# Interface edits in a minibinder against a DUF7793 protein

An arginine on a loop marked one edge of the binding site on the target, a DUF7793 domain-containing protein from Bacteroidota. Much of the remaining site was a helical surface rich in phenylalanine and isoleucine.

Target sequence: MKQIPENVERFEGELGTYWFDENGILCSVSNKILRTLDNVKSNINLIKKISNNTPVCILVYLSRSPQPDKQTRDFVAQQLSSIYKAMAIVSNSSLGSFVINFIFKFQKPSIPMRTFSNEEDAKEWLKQYL

Starting minibinder, 88 residues in four helices: GLEALADAVYAFIEREIRAFVASVKAEMAAEDGDDDGNDDAKIAAAIIFGAFEPLDDFVERLEALLTRRFGPSAVDAIIPLLERRLDQ

Predicted structure:
Amino acid sequence: MKQIPENVERFEGELGTYWFDENGILCSVSNKILRTLDNVKSNINLIKKISNNTPVCILVYLSRSPQPDKQTRDFVAQQLSSIYKAMAIVSNSSLGSFVINFIFKFQKPSIPMRTFSNEEDAKEWLKQYL
Amino acid sequence: GLEALADAVYAFIEREIRAFVASVKAEMAAEDGDDDGNDDAKIAAAIIFGAFEPLDDFVERLEALLTRRFGPSAVDAIIPLLERRLDQ
């Protein structure tokens, strides 16, 4: 599991914990609870509040949670570009990262999105969008 | 050589991923009763939530298939070459 830095302001929500790194990248560790339309809306409002309604580059440490229903998935898909400039996903699996990135190339998300096997490569990639 | 191996593995993985995505899209269409959507964004949303269990199952099965077809070390040795091909 990702260890959240000791010396940063933490923004706690129902779906996870957020903090900004030294470059202004928003980092997130997610809770493993069911995403619903209501808690996703609340989480998006939290992100907009802490980002002053300006799209951010986000780094997500991949974790598993139950598959949300169609309405919730569709809502998130609609909101991505209003919240994020780009998303990097950190995963422990090199093959898994390749598969996800292959999928993204041909099933393109509405924002730049890519998976990495380590945090350092993810942050370097995100810098081009800052 | 190593590049020819990477080409063969990339082609194999591409075929498997496209079949997997097609099966996911078919299941999503059946769930709705009506195919109304841009399934690209739905797959991305599921990955963002980290709750895409069929993807985890697929990756495990793909690793087993690669091991059986190309040998036990092929995945680790060629990942950087596969990533280079994807980025081109």

Structures and binding changes were computed rather than measured, reflecting how a predictive model rated each variant's interface. Each mutant was built on and compared with the current lead, initially the starting design.

## 1. Mutant E14D/F20L

In binder helix 1, Glu14 lay against target Phe102, and Phe20 against target Ile103. Predicted binding was unchanged, and the edits were dropped. Asp14 still reached target Phe102, while Leu20 had no stable partner, suggesting that the ring's contact was dispensable.

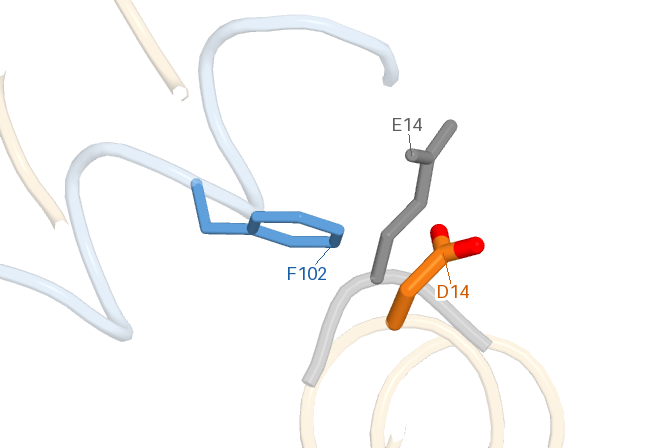
E14D beside target Phe102, with the old side chain gray, the new one orange and the target blue. Here and below, any dashes link polar atoms that lie close in one sampled model; the description keeps to bonds found in a majority of the models.

## 2. Mutant F49L/D56E/L66S

Phe49, in binder helix 2, touched target Arg35, Pro68 and Val76. In helix 3, Asp56 formed a salt bridge with target Arg64, and Leu66 met target Leu95. The mutant scored about level with the current lead and was set aside. Leu49 retained those packing partners, and Ser66 only grazed its own. Glu56 lost the salt bridge, but binder Asp57 and Glu60 paired with the arginine, perhaps compensating.

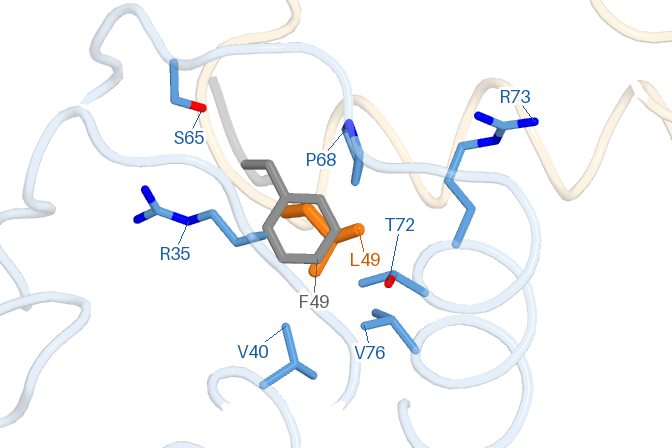
F49L among target residues including Arg35, Pro68, Thr72 and Val76.

## 3. Mutant A41R/G50T

Ala41, in binder helix 2, brushed target Ala77, and Gly50, in the following loop, skirted target Leu62 through Ser65. Predicted affinity held steady, so neither edit was kept. Arg41 reached target Ser110 without evident benefit, and Thr50 made no lasting contact.

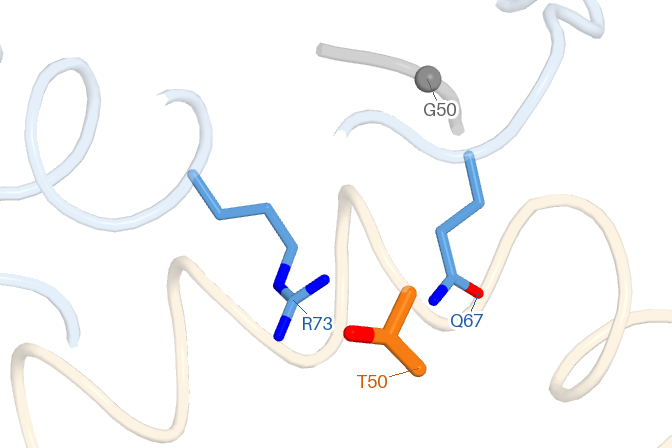
G50T near target Gln67 and Arg73, with the old binder overlaid on the new pose.

## 4. Mutant I79A/E83K

In binder helix 4, Ile79 rested on target Ser94 and Leu95, while Glu83 scarcely reached target Phe98. The prediction showed little difference, and the current lead stayed. Ala79 lost the packing and Lys83 approached the like-charged target Arg114, so this edge appeared tolerant.

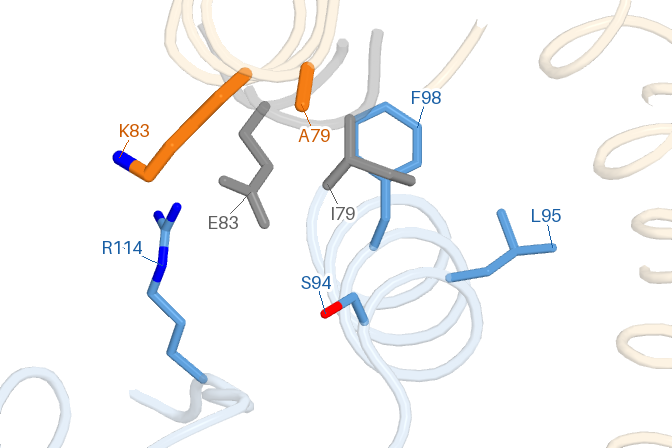
I79A/E83K with target Ser94, Leu95, Phe98 and Arg114.

## 5. Mutant G50F/D56F

Binder Gly50 lay loosely beside the target loop carrying Arg64, the salt-bridge partner of binder Asp56. Predicted affinity rose, and this mutant became the current lead. Phe50 settled against target Arg73, and Phe56 against target Leu62, Ser63 and Arg64. Binder Asp57 and Glu60 took over the charge pairing, although binder Ile47 and Ile48 lost some packing. Similar pairing had brought no gain in mutant 2, so surface buried by the rings was the likelier cause, though neither was tested alone.

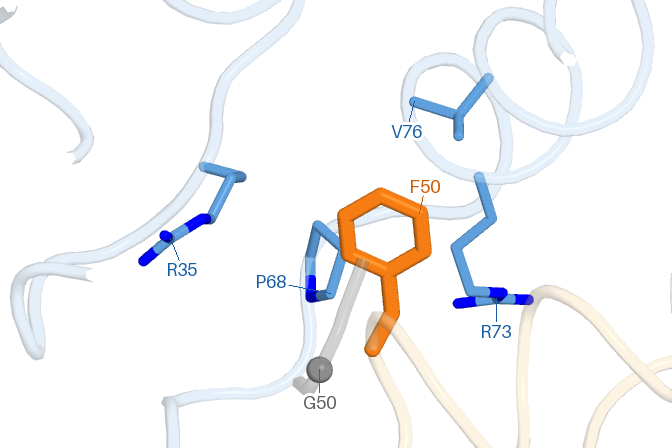
G50F with target Arg35, Pro68, Arg73 and Val76, the old binder superimposed on the new pose.

## 6. Mutant D32S/D40P/E53D

Binder Asp32, in the first loop, and Glu53, in helix 3, formed salt bridges with target Lys70 and Arg64, respectively. Asp40, in helix 2, touched target Gln107. Predicted binding stayed much the same, and the edits were discarded. Ser32 and Pro40 kept their neighbors, while Asp53 retained its bridge and added a backbone hydrogen bond to target Ser65, possibly offsetting the charge pair lost at position 32.

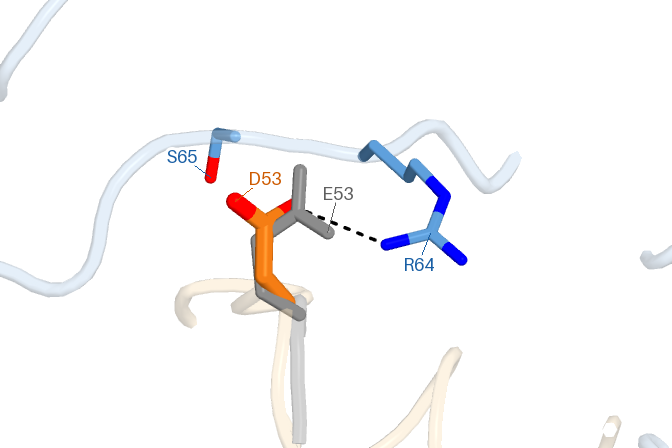
E53D beside target Arg64 and Ser65.

## 7. Mutant A51G/F52N/D76Q

Binder loop residues Ala51 and Phe52 made only glancing contact, with target Gln67 and Ser63 through Ser65 respectively. Asp76, in helix 4, had no stable partner. The mutant came out ahead in the prediction and replaced the current lead. Asn52 lay against target Arg64 and hydrogen-bonded to the target backbone at Ser63 and Ser65, whereas Gly51 and Gln76 hardly engaged. An amide suits exposed backbone, and glycine may have eased the fit, but the contributions were not separated.

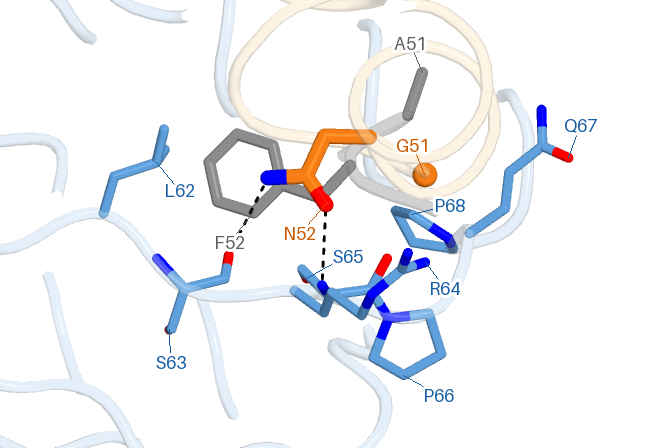
A51G/F52N along target Leu62 through Pro68.

## 8. Mutant D32N/F49L

Binder Asp32 paired with target Lys70, and Phe49 had by now shifted onto target Met87, Ile89 and Met113. Predicted affinity was essentially unchanged, leaving the current lead in place. Asn32 lost its salt bridge, but binder Asp36 supplied another. Leu49 touched target Leu80, Met87 and Met113, apparently providing enough hydrophobic bulk.

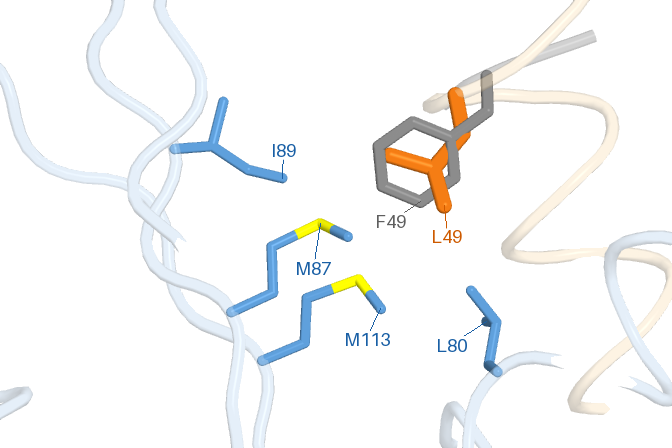
F49L among target Leu80, Met87, Ile89 and Met113.

## 9. Mutant F20H/E63N

Binder Phe20 contacted target Ile103, and Glu63, in helix 3, contacted target Leu95. Predicted binding was reduced, and the mutant was rejected. His20 lost its contact, while Asn63 kept its own. Leu20 had lost the same contact harmlessly in mutant 1, so the contacts did not explain the decline.

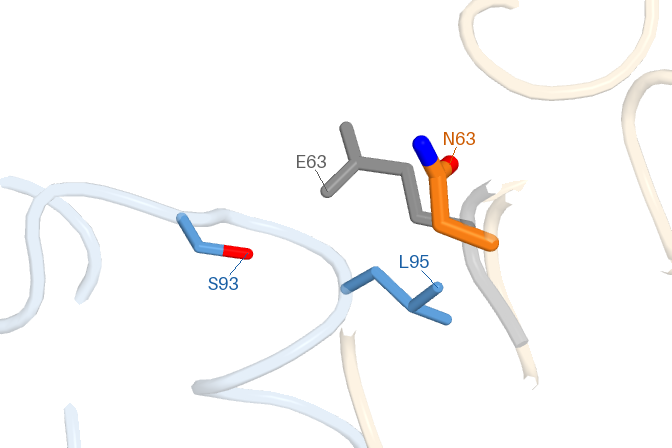
E63N near target Ser93 and Leu95.

## 10. Mutant F49T/L62F

Binder Phe49 occupied the target's Met87, Ile89 and Met113 patch, and Leu62, in helix 3, leaned on target Leu95. Predicted affinity fell sharply, and both edits were dropped. Thr49 reached only target Met87, and Phe62 merely skimmed target Leu95 and Val99. Small, polar threonine probably underfilled a patch that had accepted leucine, though a poorly fitting Phe62 could also have contributed.

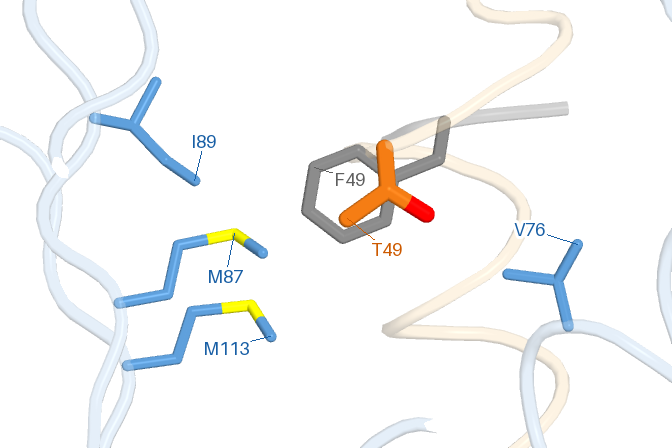
F49T with target Val76, Met87, Ile89 and Met113.

## 11. Mutant I17F/I47T

Ile17, in binder helix 1, sat against target Val99 and Phe102, and Ile47, in helix 2, against target Ile103. This mutant scored far below the current lead and was discarded. Phe17 met target Phe102, Ile103 and Phe106, while binder Thr47, Phe20 and Val21 all lost contact with target Ile103. The larger ring may have displaced its neighbors as threonine removed hydrophobic cover.

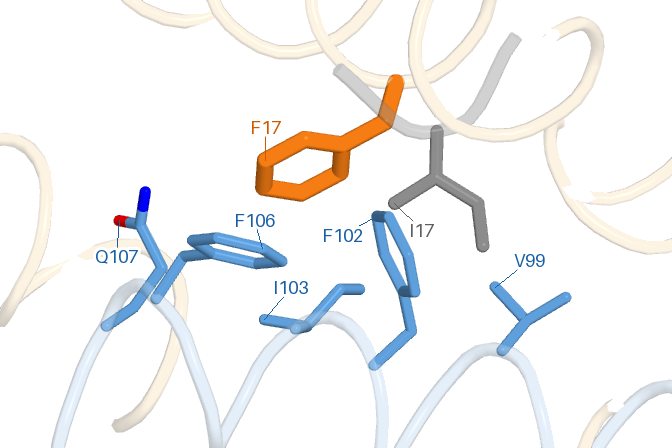
I17F with target Val99, Phe102, Ile103, Phe106 and Gln107.

## 12. Mutant I48M/L86E

Ile48, in binder helix 2, touched target Ile100 and Phe104. Leu86, in helix 4, nestled among target Phe98, Asn101, Phe102 and Lys105. The pair came out behind in the prediction and was not retained. Met48 kept its partners and added target Ile89. Glu86 gained a salt bridge to target Lys105 but lost target Asn101 and Phe102, suggesting that charge substituted poorly for nonpolar packing, although Met48 could not be excluded as a cause.

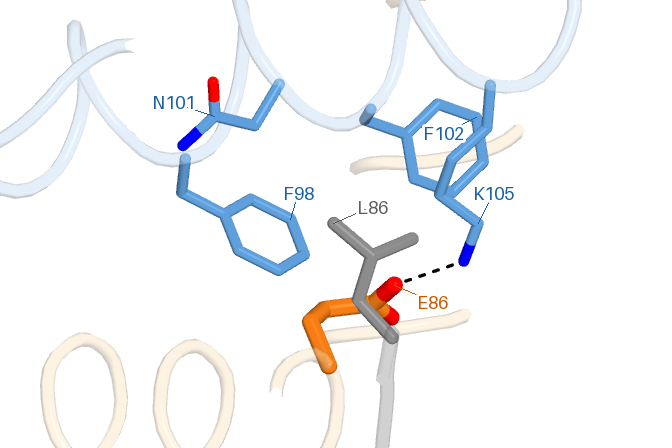
L86E among target Phe98, Asn101, Phe102 and Lys105.

## 13. Mutant A46R/E53D

Ala46, in binder helix 2, had no persistent contact, and Glu53 now only grazed target Arg64 through Pro66. Predicted binding improved, making this the current lead. Arg46 reached target Gln67, despite the like charge of nearby target Arg73, and Asp53 formed a salt bridge with target Arg64. Binder Gly51 gained a backbone hydrogen bond to target Ser65, and binder Asp36 paired with target Lys70. E53D may have helped by restoring a bridge that was already present when mutant 6 was made, but its effect was not isolated.

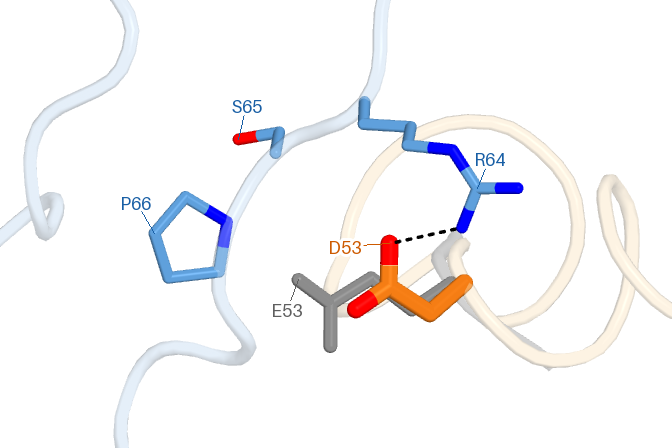
E53D beside target Arg64, Ser65 and Pro66.

## 14. Mutant D53N/E83T

Binder Asp53 paired with target Arg64, while Glu83 lay at the fringe of target Ser94 and Phe98. No clear change in predicted affinity followed, and the current lead stood. Asn53 hydrogen-bonded to the arginine, apparently an adequate substitute, and Thr83 stayed peripheral.

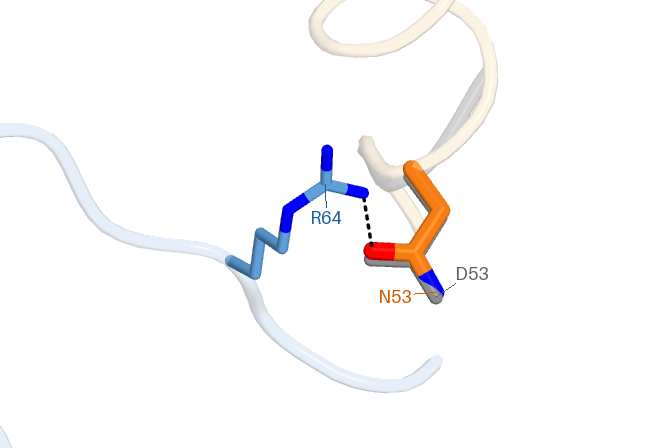
D53N beside target Arg64.

## 15. Mutant D36V/D57E

Binder loop residue Asp36 paired with target Lys70 but also neared target Asp74. Asp57, in helix 3, paired with target Arg64. Predicted binding was unchanged, and the edits were left out. Neither replacement held a contact, probably at little cost because other binder acids served the same partners.

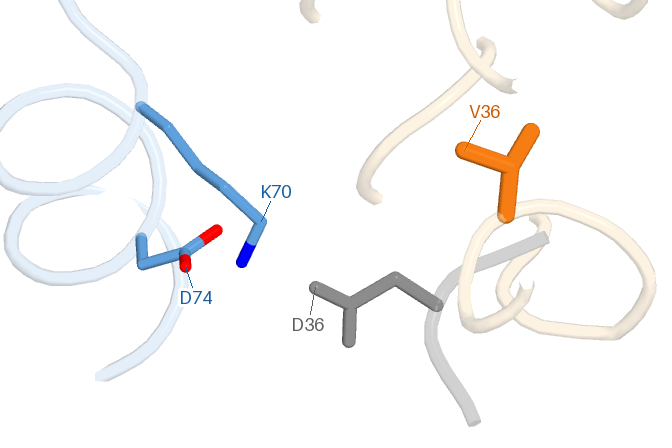
D36V near target Lys70 and Asp74.

## 16. Mutant D53S/L55I

In binder helix 3, Asp53 bridged to target Arg64 and Leu55 rested on target Ile100. Predicted affinity fell, so the current lead was retained. Ser53 held the arginine only through a backbone hydrogen bond, and Ile55 barely reached target Val99, Ile100 and Ile103. Either the lost side-chain interaction or the looser packing could have been responsible.

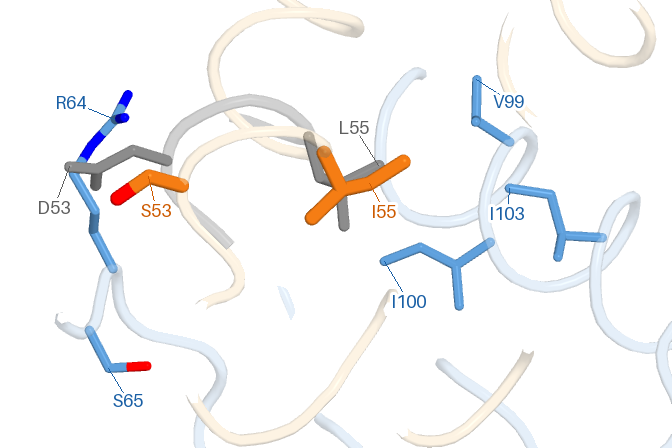
D53S/L55I with target Arg64, Ser65, Val99, Ile100 and Ile103.

## Final design and target preferences

Mutant 13 was the best design overall. It carried A46R/G50F/A51G/F52N/E53D/D56F/D76Q and scored far above the start in the prediction.

Final sequence: GLEALADAVYAFIEREIRAFVASVKAEMAAEDGDDDGNDDAKIAARIIFFGNDPLFDFVERLEALLTRRFGPSAVQAIIPLLERRLDQ

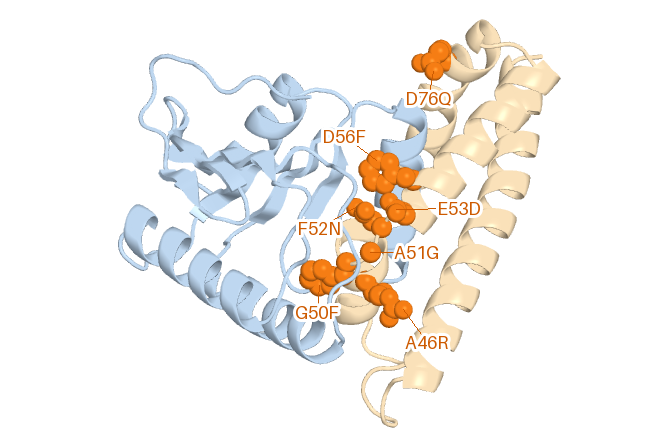
The final complex, with the target pale blue, the binder pale orange and the changed side chains as orange spheres.

The predictions favored broad nonpolar coverage of the target helix from Leu95 to Phe106, including aliphatic side chains at binder positions 17, 47, 48, 55 and 86. The target's methionine patch suited phenylalanine or leucine at binder position 49. Around the target's Arg64 loop and Arg73, the favored binder had aromatic rings at 50 and 56, glycine at 51, a backbone-bonding asparagine at 52, and aspartate or asparagine at 53. Individual salt bridges from binder positions 32, 36 and 57 appeared replaceable.

The changes to avoid, all inferred from paired edits, were chiefly small polar residues at binder positions 47 and 49 and bulky rings at 17 and 62. The predictions also disfavored F20H/E63N, I48M/L86E and D53S/L55I, each of which gave up some hydrophobic contact.